An antibody approaching this site faced a mixed surface, with acidic and basic side chains scattered among nonpolar patches and exposed backbone. Covering such a surface strips water from its polar groups, which then need new partners. The target was a Tubby C-terminal-like domain-containing protein from Rotaria, and the binder an antibody Fv. All structures and binding effects described here came from computation, not measurement.

Target sequence: MTSAGIRRFQIEEHPTSLDQKFSIMDEDDNCLYTVKSTFFALGDKLTVMDSHGTELFKIRQQLKHIHLTFHIYNATSNDDNEDSKLASVKQVGFPLKHTLEIQSAYGDYSMKRNGGMTSSEYTLSKDDIQIAAIKRKCPAFAERYTVDIDERVHERDIPFILTLVITLWCAQRYRGQGSGS

Starting design: VH: EVQLQESGPSLVKPSQTLSLTCSVTGDSVTSGIWSWIRKFPGNKLEYMGYIDSDGDTGYHPSLKSRISITRDTSKNQYYLQLNSVTTEDTATYYCARRGTSYWGQGTSVTVSS VL: DIVLTQSPATLSVTPGDSVSLSCRASQSPLIPVHWYQQKSHESPRLLIKYDDELESGIPSRFSGSGSGTDFTLSINSVETEDFGMYFCQQSYSFLPTFGGGTKLEIK

A model of the two together, with the target as the first chain:
Amino acid sequence: MTSAGIRRFQIEEHPTSLDQKFSIMDEDDNCLYTVKSTFFALGDKLTVMDSHGTELFKIRQQLKHIHLTFHIYNATSNDDNEDSKLASVKQVGFPLKHTLEIQSAYGDYSMKRNGGMTSSEYTLSKDDIQIAAIKRKCPAFAERYTVDIDERVHERDIPFILTLVITLWCAQRYRGQGSGS
Amino acid sequence: EVQLQESGPSLVKPSQTLSLTCSVTGDSVTSGIWSWIRKFPGNKLEYMGYIDSDGDTGYHPSLKSRISITRDTSKNQYYLQLNSVTTEDTATYYCARRGTSYWGQGTSVTVSS
Amino acid sequence: DIVLTQSPATLSVTPGDSVSLSCRASQSPLIPVHWYQQKSHESPRLLIKYDDELESGIPSRFSGSGSGTDFTLSINSVETEDFGMYFCQQSYSFLPTFGGGTKLEIK
């Protein structure tokens, strides 16, 4: 059941899976998207797929940047390059680093944690206008996100917005400096 | 109101370097993404590349070996450098702020001996 | 590599006609399209962003739509000031691609 004026999605982490690291469901528990990861605990290389297994987006951590940076690529391209790059996601908000700034083919977004360091709630804004609310929970050591998206958001943009929520998880699980792995 | 103005030579010889300047008023070149676009004879547009708020650049793959976009924040300007030009680089060059209606008026560049 | 194919290449109309300009992307069904107008001796002007969002200051006779890889710019009752070139652009965020353009001209 939707609240008036929103569309609700659930993102569930499966910590022991690579091929289905996350499942993304609508309000009726239909699985709309899945996310595979190269690594169990690192968020540096992920792929988002639709319910038919068609790859949509690739998330790739970029090294050698002042800010923690992820690129999102169109997965239908053979190469991860400027021609297929859809977005740059940067963690900012020194010293707390509580904000993701996104420049993308879909527009410019900002994801901010609501309140202090212990808050589990985030706001996603496009051009400074709130378009989604995210609530994070971690039952039994698995992440779960409830994502409420304003009904006026174009349906084309919804898979991308849900991918941005995945990058919130990636920013907590980035590949460290100097590790190589 | 944001205004952009291109400046530079209108004639460049083959194998030389084309250098253009975009002067920006009404906004900072460190705010947003600033682009170079060109229009060839025959009305075809090509997005050449950009410089973003952090100074990071991206270039069209066909130009990547010979293009450079830089900026001078104290002058509020950004620059295009295109090395080793040929007659195929003859075009009208525009600077623009990405995703907006803010474009320069364009500067016509002919590459000819 | 994405290719945007615009059709027709030239469209000759009388003021007052309503027209539709087509833009087809070779791939990338989830990527929005923008539309630009360029009149003779002027810089391109943004008309429609993100498929169907009218830019501020653009007359309401312009509209956009799109689904999958097929996108349309519509002009309801063409005015004499509307003649010129129209380009679609699909933003792979940092390196957009332009279509080849449609020339709208007086019949």
């Amino acid at each position: 059941m939707t609240s008036a004026g929103i569309r609700r999605f659930q993102i569930e982490e499966h910590p022991t899976s690579l091929d289905q690291k996350f499942s993304i469901m609508d309000e009726d528990d239909n699985c709309l998207y899945t996310v595979k990861s190269t690594f169990f605990a690192l968020g540096d290389k992920l792929t988002v797929m639709d319910s038919h297994g068609t790859e949509l987006f690739k998330i790739r951590q970029q090294l050698k940047h002042i800010h923690l940076t992820f690129h999102i690529y169109n997965a239908t391209s053979n190469d991860d390059n400027e021609d297929s790059k859809l977005a740059s996601v940067k963690q900012v908000g020194f010293p707390l680093k509580h904000t993701l700034e996104i420049q993308s083919a879909y527009g410019d977004y900002s994801m901010k944690r609501n309140g202090g360091m212990t808050s589990s709630e985030y706001t996603l804004s496009k051009d400074d206008i709130q378009i989604a609310a995210i609530k994070r929970k971690c039952p039994a050591f698995a992440e779960r996100y409830t994502v409420d998206i304003d009904e006026r958001v174009h349906e084309r943009d919804i898979p991308f917005i849900l991918t941005l929520v995945i990058t919130l998880w990636c920013a907590q699980r980035y590949r460290g400096q100097g590790s190589g792995s | 109101e944001v205004q952009l103005q291109e400046s530079g030579p209108s004639l460049v010889k083959p194998s030389q370097t084309l250098s253009l300047t975009c002067s920006v008023t009404g906004d900072s070149v460190t705010s947003g993404i600033w682009s170079w676009i060109r229009k060839f004879p025959g009305n075809k547009l090509e997005y050449m590349g950009y410089i973003d708020s952090d100074g990071d650049t991206g270039y069209h793959p066909s130009l990547k070996s010979r293009i450079s976009i830089t900026r001078d924040t104290s002058k509020n300007q950004y620059y295009l450098q295109l090395n080793s030009v040929t007659t195929e680089d003859t075009a009208t060059y525009y600077c623009a702020r990405r995703g907006t209606s803010y474009w320069g008026q364009g500067t016509s560049v002919t590459v000819s001996s | 590599d994405i290719v945007l194919t615009q059709s027709p290449a030239t469209l000759s109309v009388t003021p007052g006609d309503s027209v539709s300009l087509s833009c087809r992307a070779s791939q990338s069904p989830l990527i929005p399209v923008h539309w630009y107008q360029q009149k003779s001796h002027e810089s391109p002007r943004l008309l429609i962003k993100y498929d169907d969002e009218l830019e501020s200051g653009i007359p309401s006779r312009f509209s956009g739509s799109g689904s999958g890889t097929d996108f349309t710019l519509s002009i309801n009752s063409v005015e004499t000031e509307d003649f010129g070139m129209y380009f679609c652009q699909q933003s792979y965020s940092f390196l957009p691609t332009f279509g080849g353009g449609t020339k709208l001209e007086i019949k």

Binder residues carry the prefix H: (heavy chain) or L: (light chain), and unprefixed numbered residues belong to the target. Numbering is sequential along each chain.

At the start, aspartates in CDR-H2 formed salt bridges with Lys90, and L:Asp51 paired with Arg156. CDR-L3 lay along the stretch from Glu82 to Ser88, while CDR-L1 and CDR-L2 met the turn around Tyr106.

## Step 1: Position L:91

L:Ser91 to Trp, placed in the starting design, shifted predicted binding unfavorably. This CDR-L3 position rested against Ala105 with either side chain, so the large indole found no new partner. Meanwhile, H:Tyr50 lost its hydrogen bond to Lys85 and H:Pro61 left Asp83, suggesting that the extra bulk disturbed the fit elsewhere.

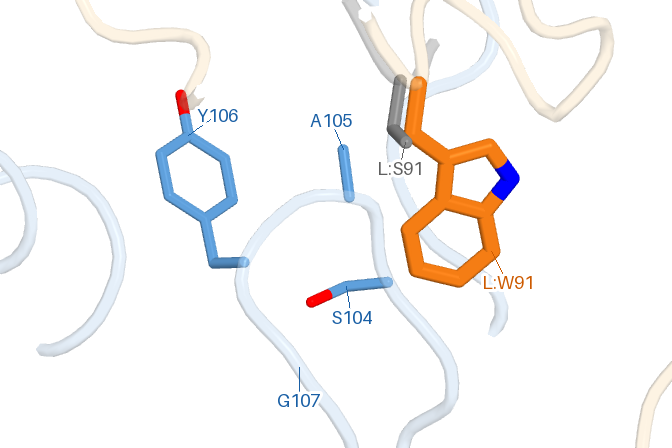
L:Ser91 to Trp near Ala105 and Tyr106, with the old side chain gray, the new one orange and target residues blue. Dashes in these pictures mark polar contacts in a single prediction; some don't hold up in repeat predictions, and the text doesn't count them.

## Step 2: Positions H:59 and L:92

After H:Tyr59 to Met and L:Tyr92 to Ile, the binder was predicted to hold the target far more loosely than the starting design did, and no reliable pose emerged. H:Tyr59 in CDR-H2 had only grazed Glu82, whereas L:Tyr92 in CDR-L3 had hydrogen-bonded to Asn74 and lain against Asp83, Ser84 and Leu86. Losing that ring and hydroxyl was the likelier cause, though neither mutation was tested alone.

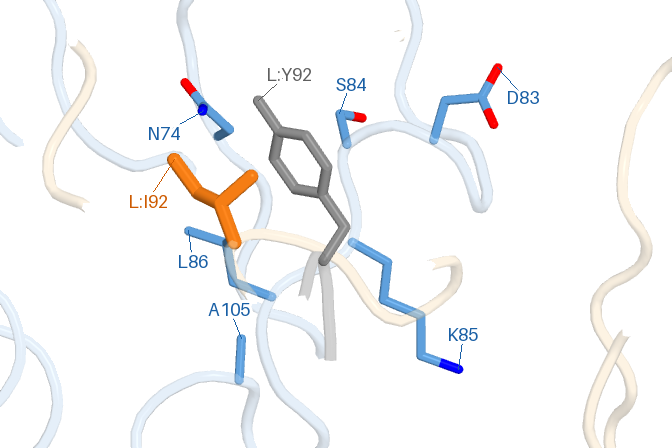
L:Tyr92 to Ile near Asn74, Asp83, Ser84 and Leu86.

## Step 3: Positions L:31 and L:94

With L:Ile31 to Val and L:Phe94 to Leu, the target was expected to be held about equally tightly, so the starting design stayed. In CDR-L1, the valine traded Leu86 for Ala105 and Tyr106. In CDR-L3, the leucine gave up Ala87, Ser88 and Gln103 for Leu86, Ser104 and a backbone hydrogen bond with Lys85. H:Asp52 also lost its salt bridge to Lys90, and the gains and losses apparently cancelled.

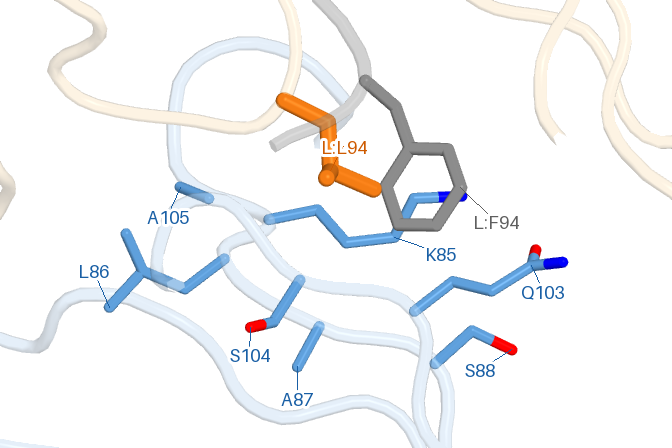
L:Phe94 to Leu near Lys85, Leu86, Ala87 and Ser104.

## Step 4: Position L:32

The binder bearing L:Pro32 to Ile outperformed the starting design in predicted binding and became the best design so far. Both residues sat against Tyr106 and Arg156, so local contacts did not explain the gain. Removing proline's backbone constraint may have let CDR-L1 settle differently. Farther away, H:Asp52 switched from Lys90 to Lys85, H:Ser53 hydrogen-bonded to Gln103, and H:Asp54 reached His65.

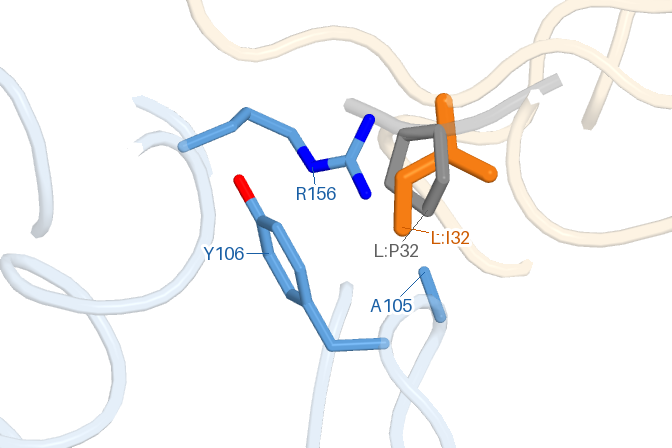
L:Pro32 to Ile near Ala105, Tyr106 and Arg156.

## Step 5: Positions L:30, L:32 and L:91

L:Leu30 to Tyr, L:Ile32 to Trp and L:Ser91 to Asn, placed in the best design so far, shifted predicted binding sharply downward and left the pose uncertain. L:Leu30 had touched Phe57 and made a backbone hydrogen bond to Tyr106, L:Ile32 had met Tyr106 and Arg156, and L:Ser91 had brushed Ala105. All three side chains grew, so crowding around the Tyr106 turn was a plausible explanation.

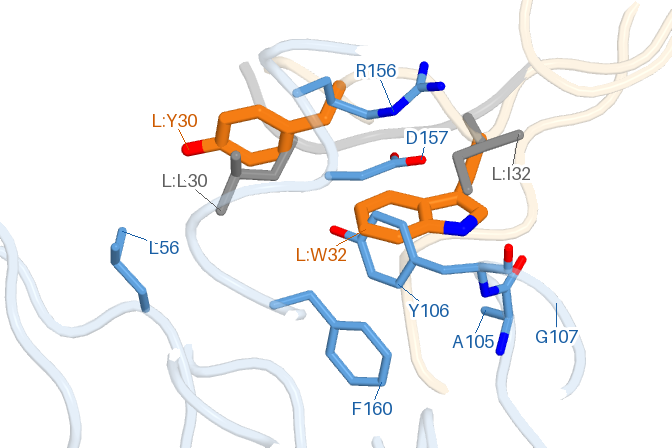
L:Ile32 to Trp and L:Leu30 to Tyr, overlaid on the earlier pose near Tyr106, Arg156 and Phe160.

## Step 6: Positions L:91 and L:94

After L:Ser91 to Trp and L:Phe94 to Leu, the modelled grip was much looser than that of the best design so far, with no dependable pose. L:Phe94 had bonded backbone to backbone with Lys85 and covered Leu86, Ala87, Gln103 and Ser104. Leucine had been tolerated in step 3, which cast suspicion on the tryptophan beside Ala105.

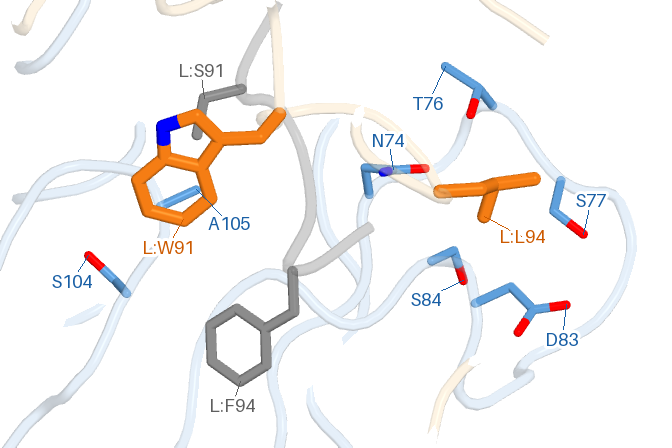
L:Phe94 to Leu and L:Ser91 to Trp, overlaid on the earlier pose near Asp83, Ser84 and Ala105.

## Step 7: Positions L:32 and L:91

With L:Ile32 to Val and L:Ser91 to Trp, the target was expected to be held far more weakly, and the binder found no convincing placement. Trimming a methylene from the residue facing Tyr106 and Arg156 evidently did not offset the larger side chain near Ala105.

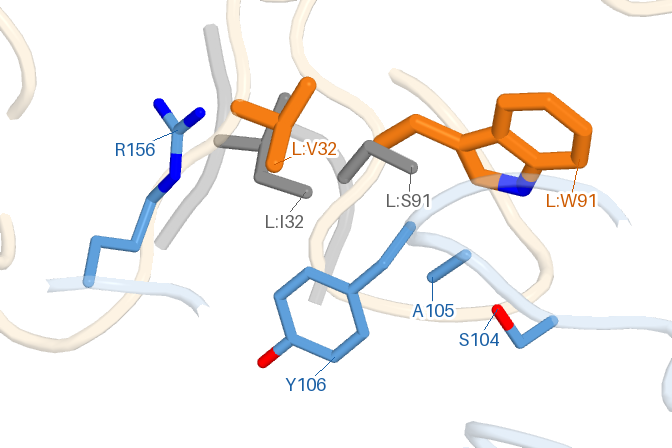
L:Ile32 to Val and L:Ser91 to Trp near Ala105, Tyr106 and Arg156.

## Step 8: Positions L:29, L:32 and L:94

The binder bearing L:Pro29 to Ser, L:Ile32 to Val and L:Phe94 to Leu was predicted to perform like the best design so far, and did not replace it. The serine brushed Thr76, where proline had made no lasting contact. The valine still met Tyr106 and Arg156, and the leucine kept the Lys85 backbone bond while letting go of Ala87 and Gln103. Smaller nonpolar side chains thus seemed to preserve the essential fit.

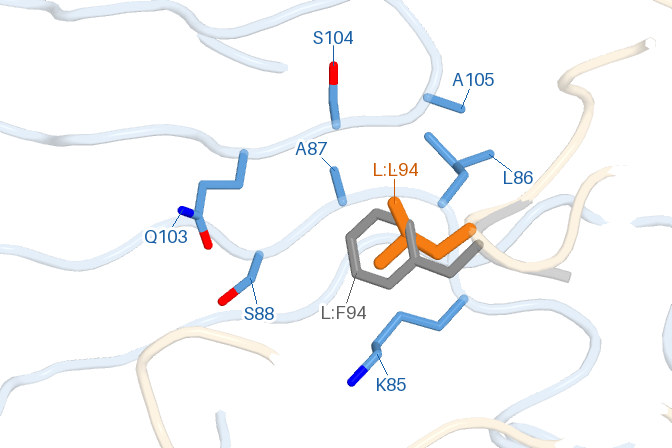
L:Phe94 to Leu near Lys85, Leu86, Gln103 and Ser104.

## Step 9: Position H:99

H:Gly99 to Arg, placed in the best design so far, moved computed binding in the unfavorable direction. Glycine at this CDR-H3 position had made no steady contact, while arginine formed a salt bridge with Asp108 and a hydrogen bond to the backbone of Ser104. However, L:Leu30 lost its backbone bond to Tyr106, and L:Tyr92 exchanged its backbone bond to Asn74 for a different hydrogen bond. The new charge pair may have come at the light chain's expense.

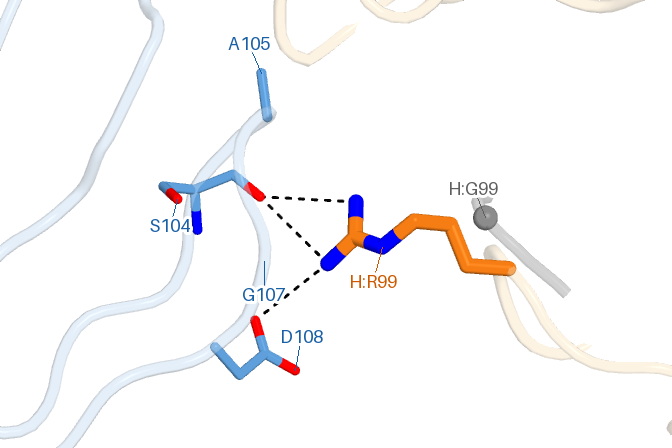
H:Gly99 to Arg near Ser104, Gly107 and Asp108.

## Step 10: Position L:91

After L:Ser91 to Trp alone, the binder was predicted to hold on far more loosely than the best design so far, without a trustworthy pose. Serine had only skimmed Ala105, so the indole's bulk was a likelier problem than any lost contact. In this background, tryptophan by itself was enough to reproduce the setbacks of steps 6 and 7.

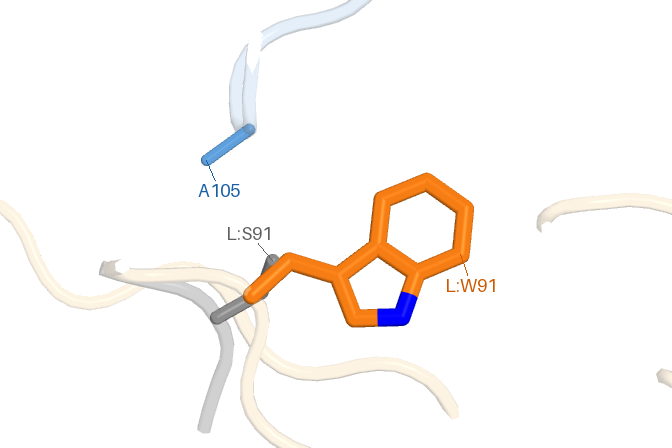
L:Ser91 to Trp beside Ala105.

## Step 11: Positions H:54, H:59 and L:93

With H:Asp54 to Asn, H:Tyr59 to Gly and L:Ser93 to Phe, the target was expected to be held much more weakly, and the pose became unreliable. H:Asp54 had touched His65 and paired with Lys90, a salt bridge that neutral asparagine could not make. L:Ser93 had lain against Ser84 and hydrogen-bonded to the backbone of Asp83, a role ill suited to a phenyl ring. H:Tyr59 had merely brushed Asp83. The individual costs could not be separated.

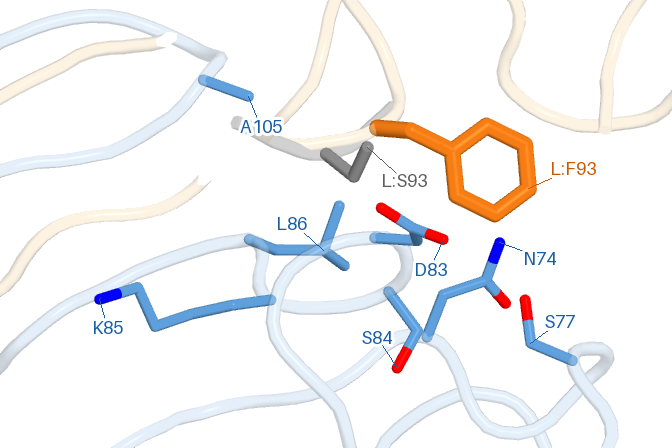
L:Ser93 to Phe near Asp83, Ser84 and Lys85.

## Step 12: Positions L:30 and L:91

The binder bearing L:Leu30 to Glu and L:Ser91 to Asp badly underperformed the best design so far in the predictions, yielding no credible pose. The original residues had faced Phe57, Tyr106 and Ala105, none of which offers a positive charge. Burying carboxylates there would probably cost hydration with little in return.

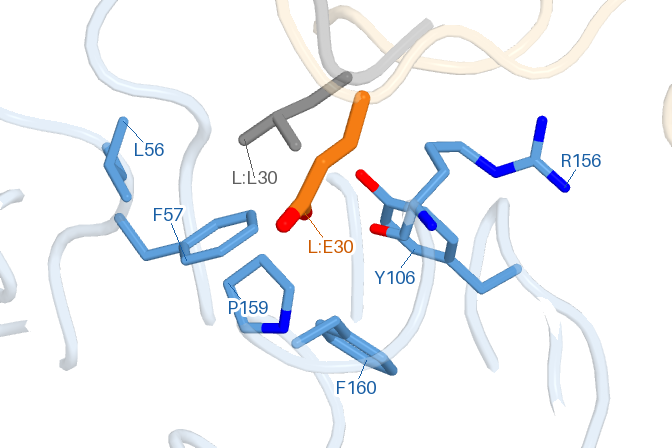
L:Leu30 to Glu, overlaid on the earlier pose near Phe57, Tyr106 and Arg156.

## Step 13: Positions H:53, H:58 and L:92

H:Ser53 to Asn, H:Gly58 to Lys and L:Tyr92 to Met, placed in the best design so far, strongly worsened predicted binding and left no well-defined pose. H:Ser53 had hydrogen-bonded to Gln103, H:Gly58 had stayed clear of the target, and L:Tyr92 had engaged Asn74 through packing and a backbone hydrogen bond. As in step 2, removing this tyrosine accompanied a large loss, but the CDR-H2 mutations could also have been responsible.

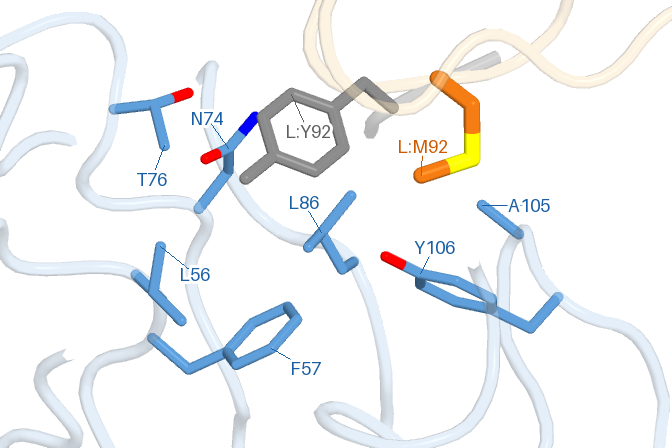
L:Tyr92 to Met near Asn74, Thr76 and Leu86.

## Step 14: Positions H:99, L:91 and L:94

After H:Gly99 to Arg, L:Ser91 to Trp and L:Phe94 to Leu, the binder was predicted to hold the target more tightly than the best design so far, and all three were carried forward. The arginine again reached Asp108 and the Ser104 backbone, and now also lay against Gly107. The tryptophan rested on Ala105, and the leucine retained all of phenylalanine's partners. H:Asp52 returned from Lys85 to Lys90 and took over from H:Ser53 at Gln103.

This design differed from that of step 6 only by the arginine, which had been unfavorable alone. The mutations therefore appeared interdependent, perhaps because the arginine secured a pose in which the indole could fit.

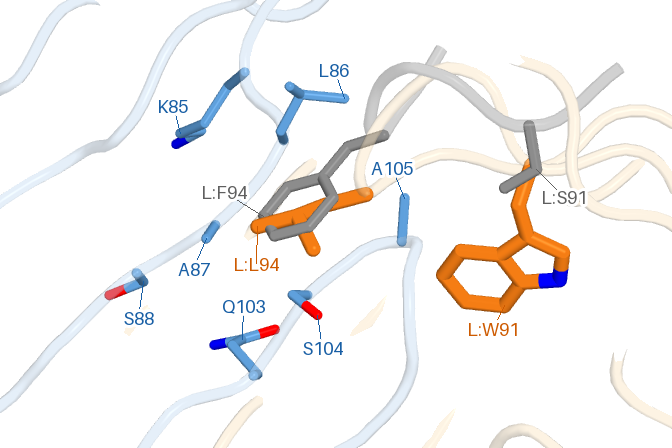
L:Phe94 to Leu and L:Ser91 to Trp near Lys85, Leu86, Gln103 and Ala105.

## Step 15: Position L:94

With L:Leu94 to Phe, the target was expected to be held far more weakly. The restored ring touched the same residues as leucine, but H:Asp52 lost its links to Lys90 and Gln103, and H:Asp54 its hydrogen bond to His67. New light-chain contacts with Asp83, Ser84 and Tyr106 did not compensate. Phenylalanine had been acceptable earlier, so its size seemed to matter once H:Arg99 and L:Trp91 were both present.

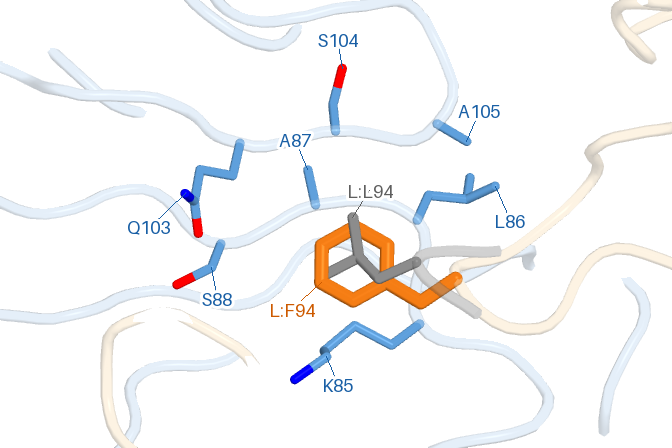
L:Leu94 to Phe near Lys85, Ala87, Gln103 and Ser104.

## Step 16: Position L:50

The binder bearing L:Tyr50 to Gln fell far short of the best design so far in predicted binding. This CDR-L2 tyrosine had spread across Tyr106, Gly107 and Lys126 while hydrogen-bonding to Asp127. Glutamine managed only a hydrogen bond to the Tyr106 backbone. Even a new salt bridge between H:Arg98 and Asp108 did not make up the difference, suggesting that this patch needed the broad ring with its polar tip.

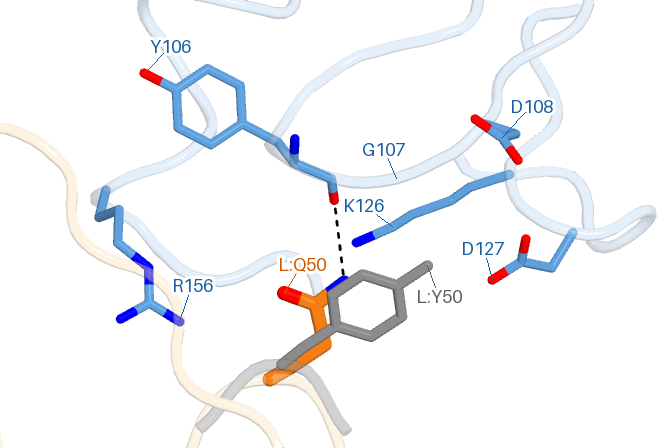
L:Tyr50 to Gln near Tyr106, Gly107, Lys126 and Asp127.

## Step 17: Positions L:29 and L:32

L:Pro29 to Ser and L:Ile32 to Val, placed in the best design so far, shifted predicted binding favorably and were kept. The serine only grazed Asn74, and the valine gave up packing against Tyr106 and Arg156 for light contact with Ala105 and Arg156. The benefit seemed indirect: L:Ile31 settled onto Leu86 and Ala105 and H:Asp54 onto His67, while L:Leu30 left Tyr106. A more flexible, less bulky CDR-L1 may have suited the interface built in step 14, since this pair had brought no gain in step 8.

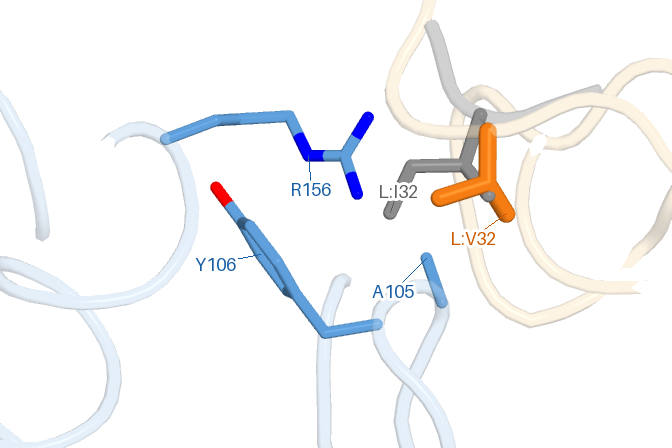
L:Ile32 to Val near Ala105, Tyr106 and Arg156.

## What this target asked of a binder

The design from step 17 was the best overall, with a confidently modelled interface and predicted binding far better than at the start. It carried H:Arg99, L:Ser29, L:Val32, L:Trp91 and L:Leu94.

Final design: VH: EVQLQESGPSLVKPSQTLSLTCSVTGDSVTSGIWSWIRKFPGNKLEYMGYIDSDGDTGYHPSLKSRISITRDTSKNQYYLQLNSVTTEDTATYYCARRRTSYWGQGTSVTVSS VL: DIVLTQSPATLSVTPGDSVSLSCRASQSSLIVVHWYQQKSHESPRLLIKYDDELESGIPSRFSGSGSGTDFTLSINSVETEDFGMYFCQQWYSLLPTFGGGTKLEIK

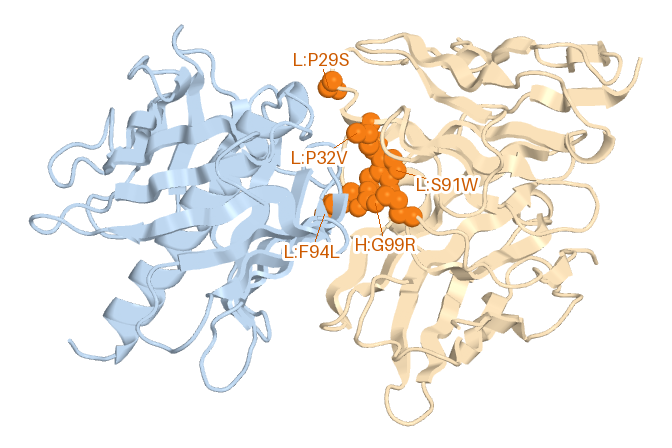
The whole final complex, with the target pale blue, the binder pale orange and side chains that differ from the start as orange spheres.

The predictions favored matched charges around a carefully sized nonpolar center. H:Asp52, H:Asp54 and H:Asp56 gathered at Lys90, L:Asp51 paired with Arg156, and H:Arg99 with Asp108. L:Tyr50 supplied a ring for Gly107 and Lys126 and a hydroxyl for Asp127. In the center, L:Ile31 covered Leu86, Ala105 and Tyr106, while L:Leu94 joined the Lys85 backbone and packed against the neighboring strands. A small aliphatic residue suited L:32, and L:Trp91 was favored only alongside both H:Arg99 and L:Leu94.

The predictions argued against separating that trio or replacing L:Tyr50 with glutamine. Less certainly, because the mutations came in groups, they discouraged bulky rings at L:30, L:32 and L:93, acids at L:30 and L:91, neutralizing H:Asp54, and removing L:Tyr92.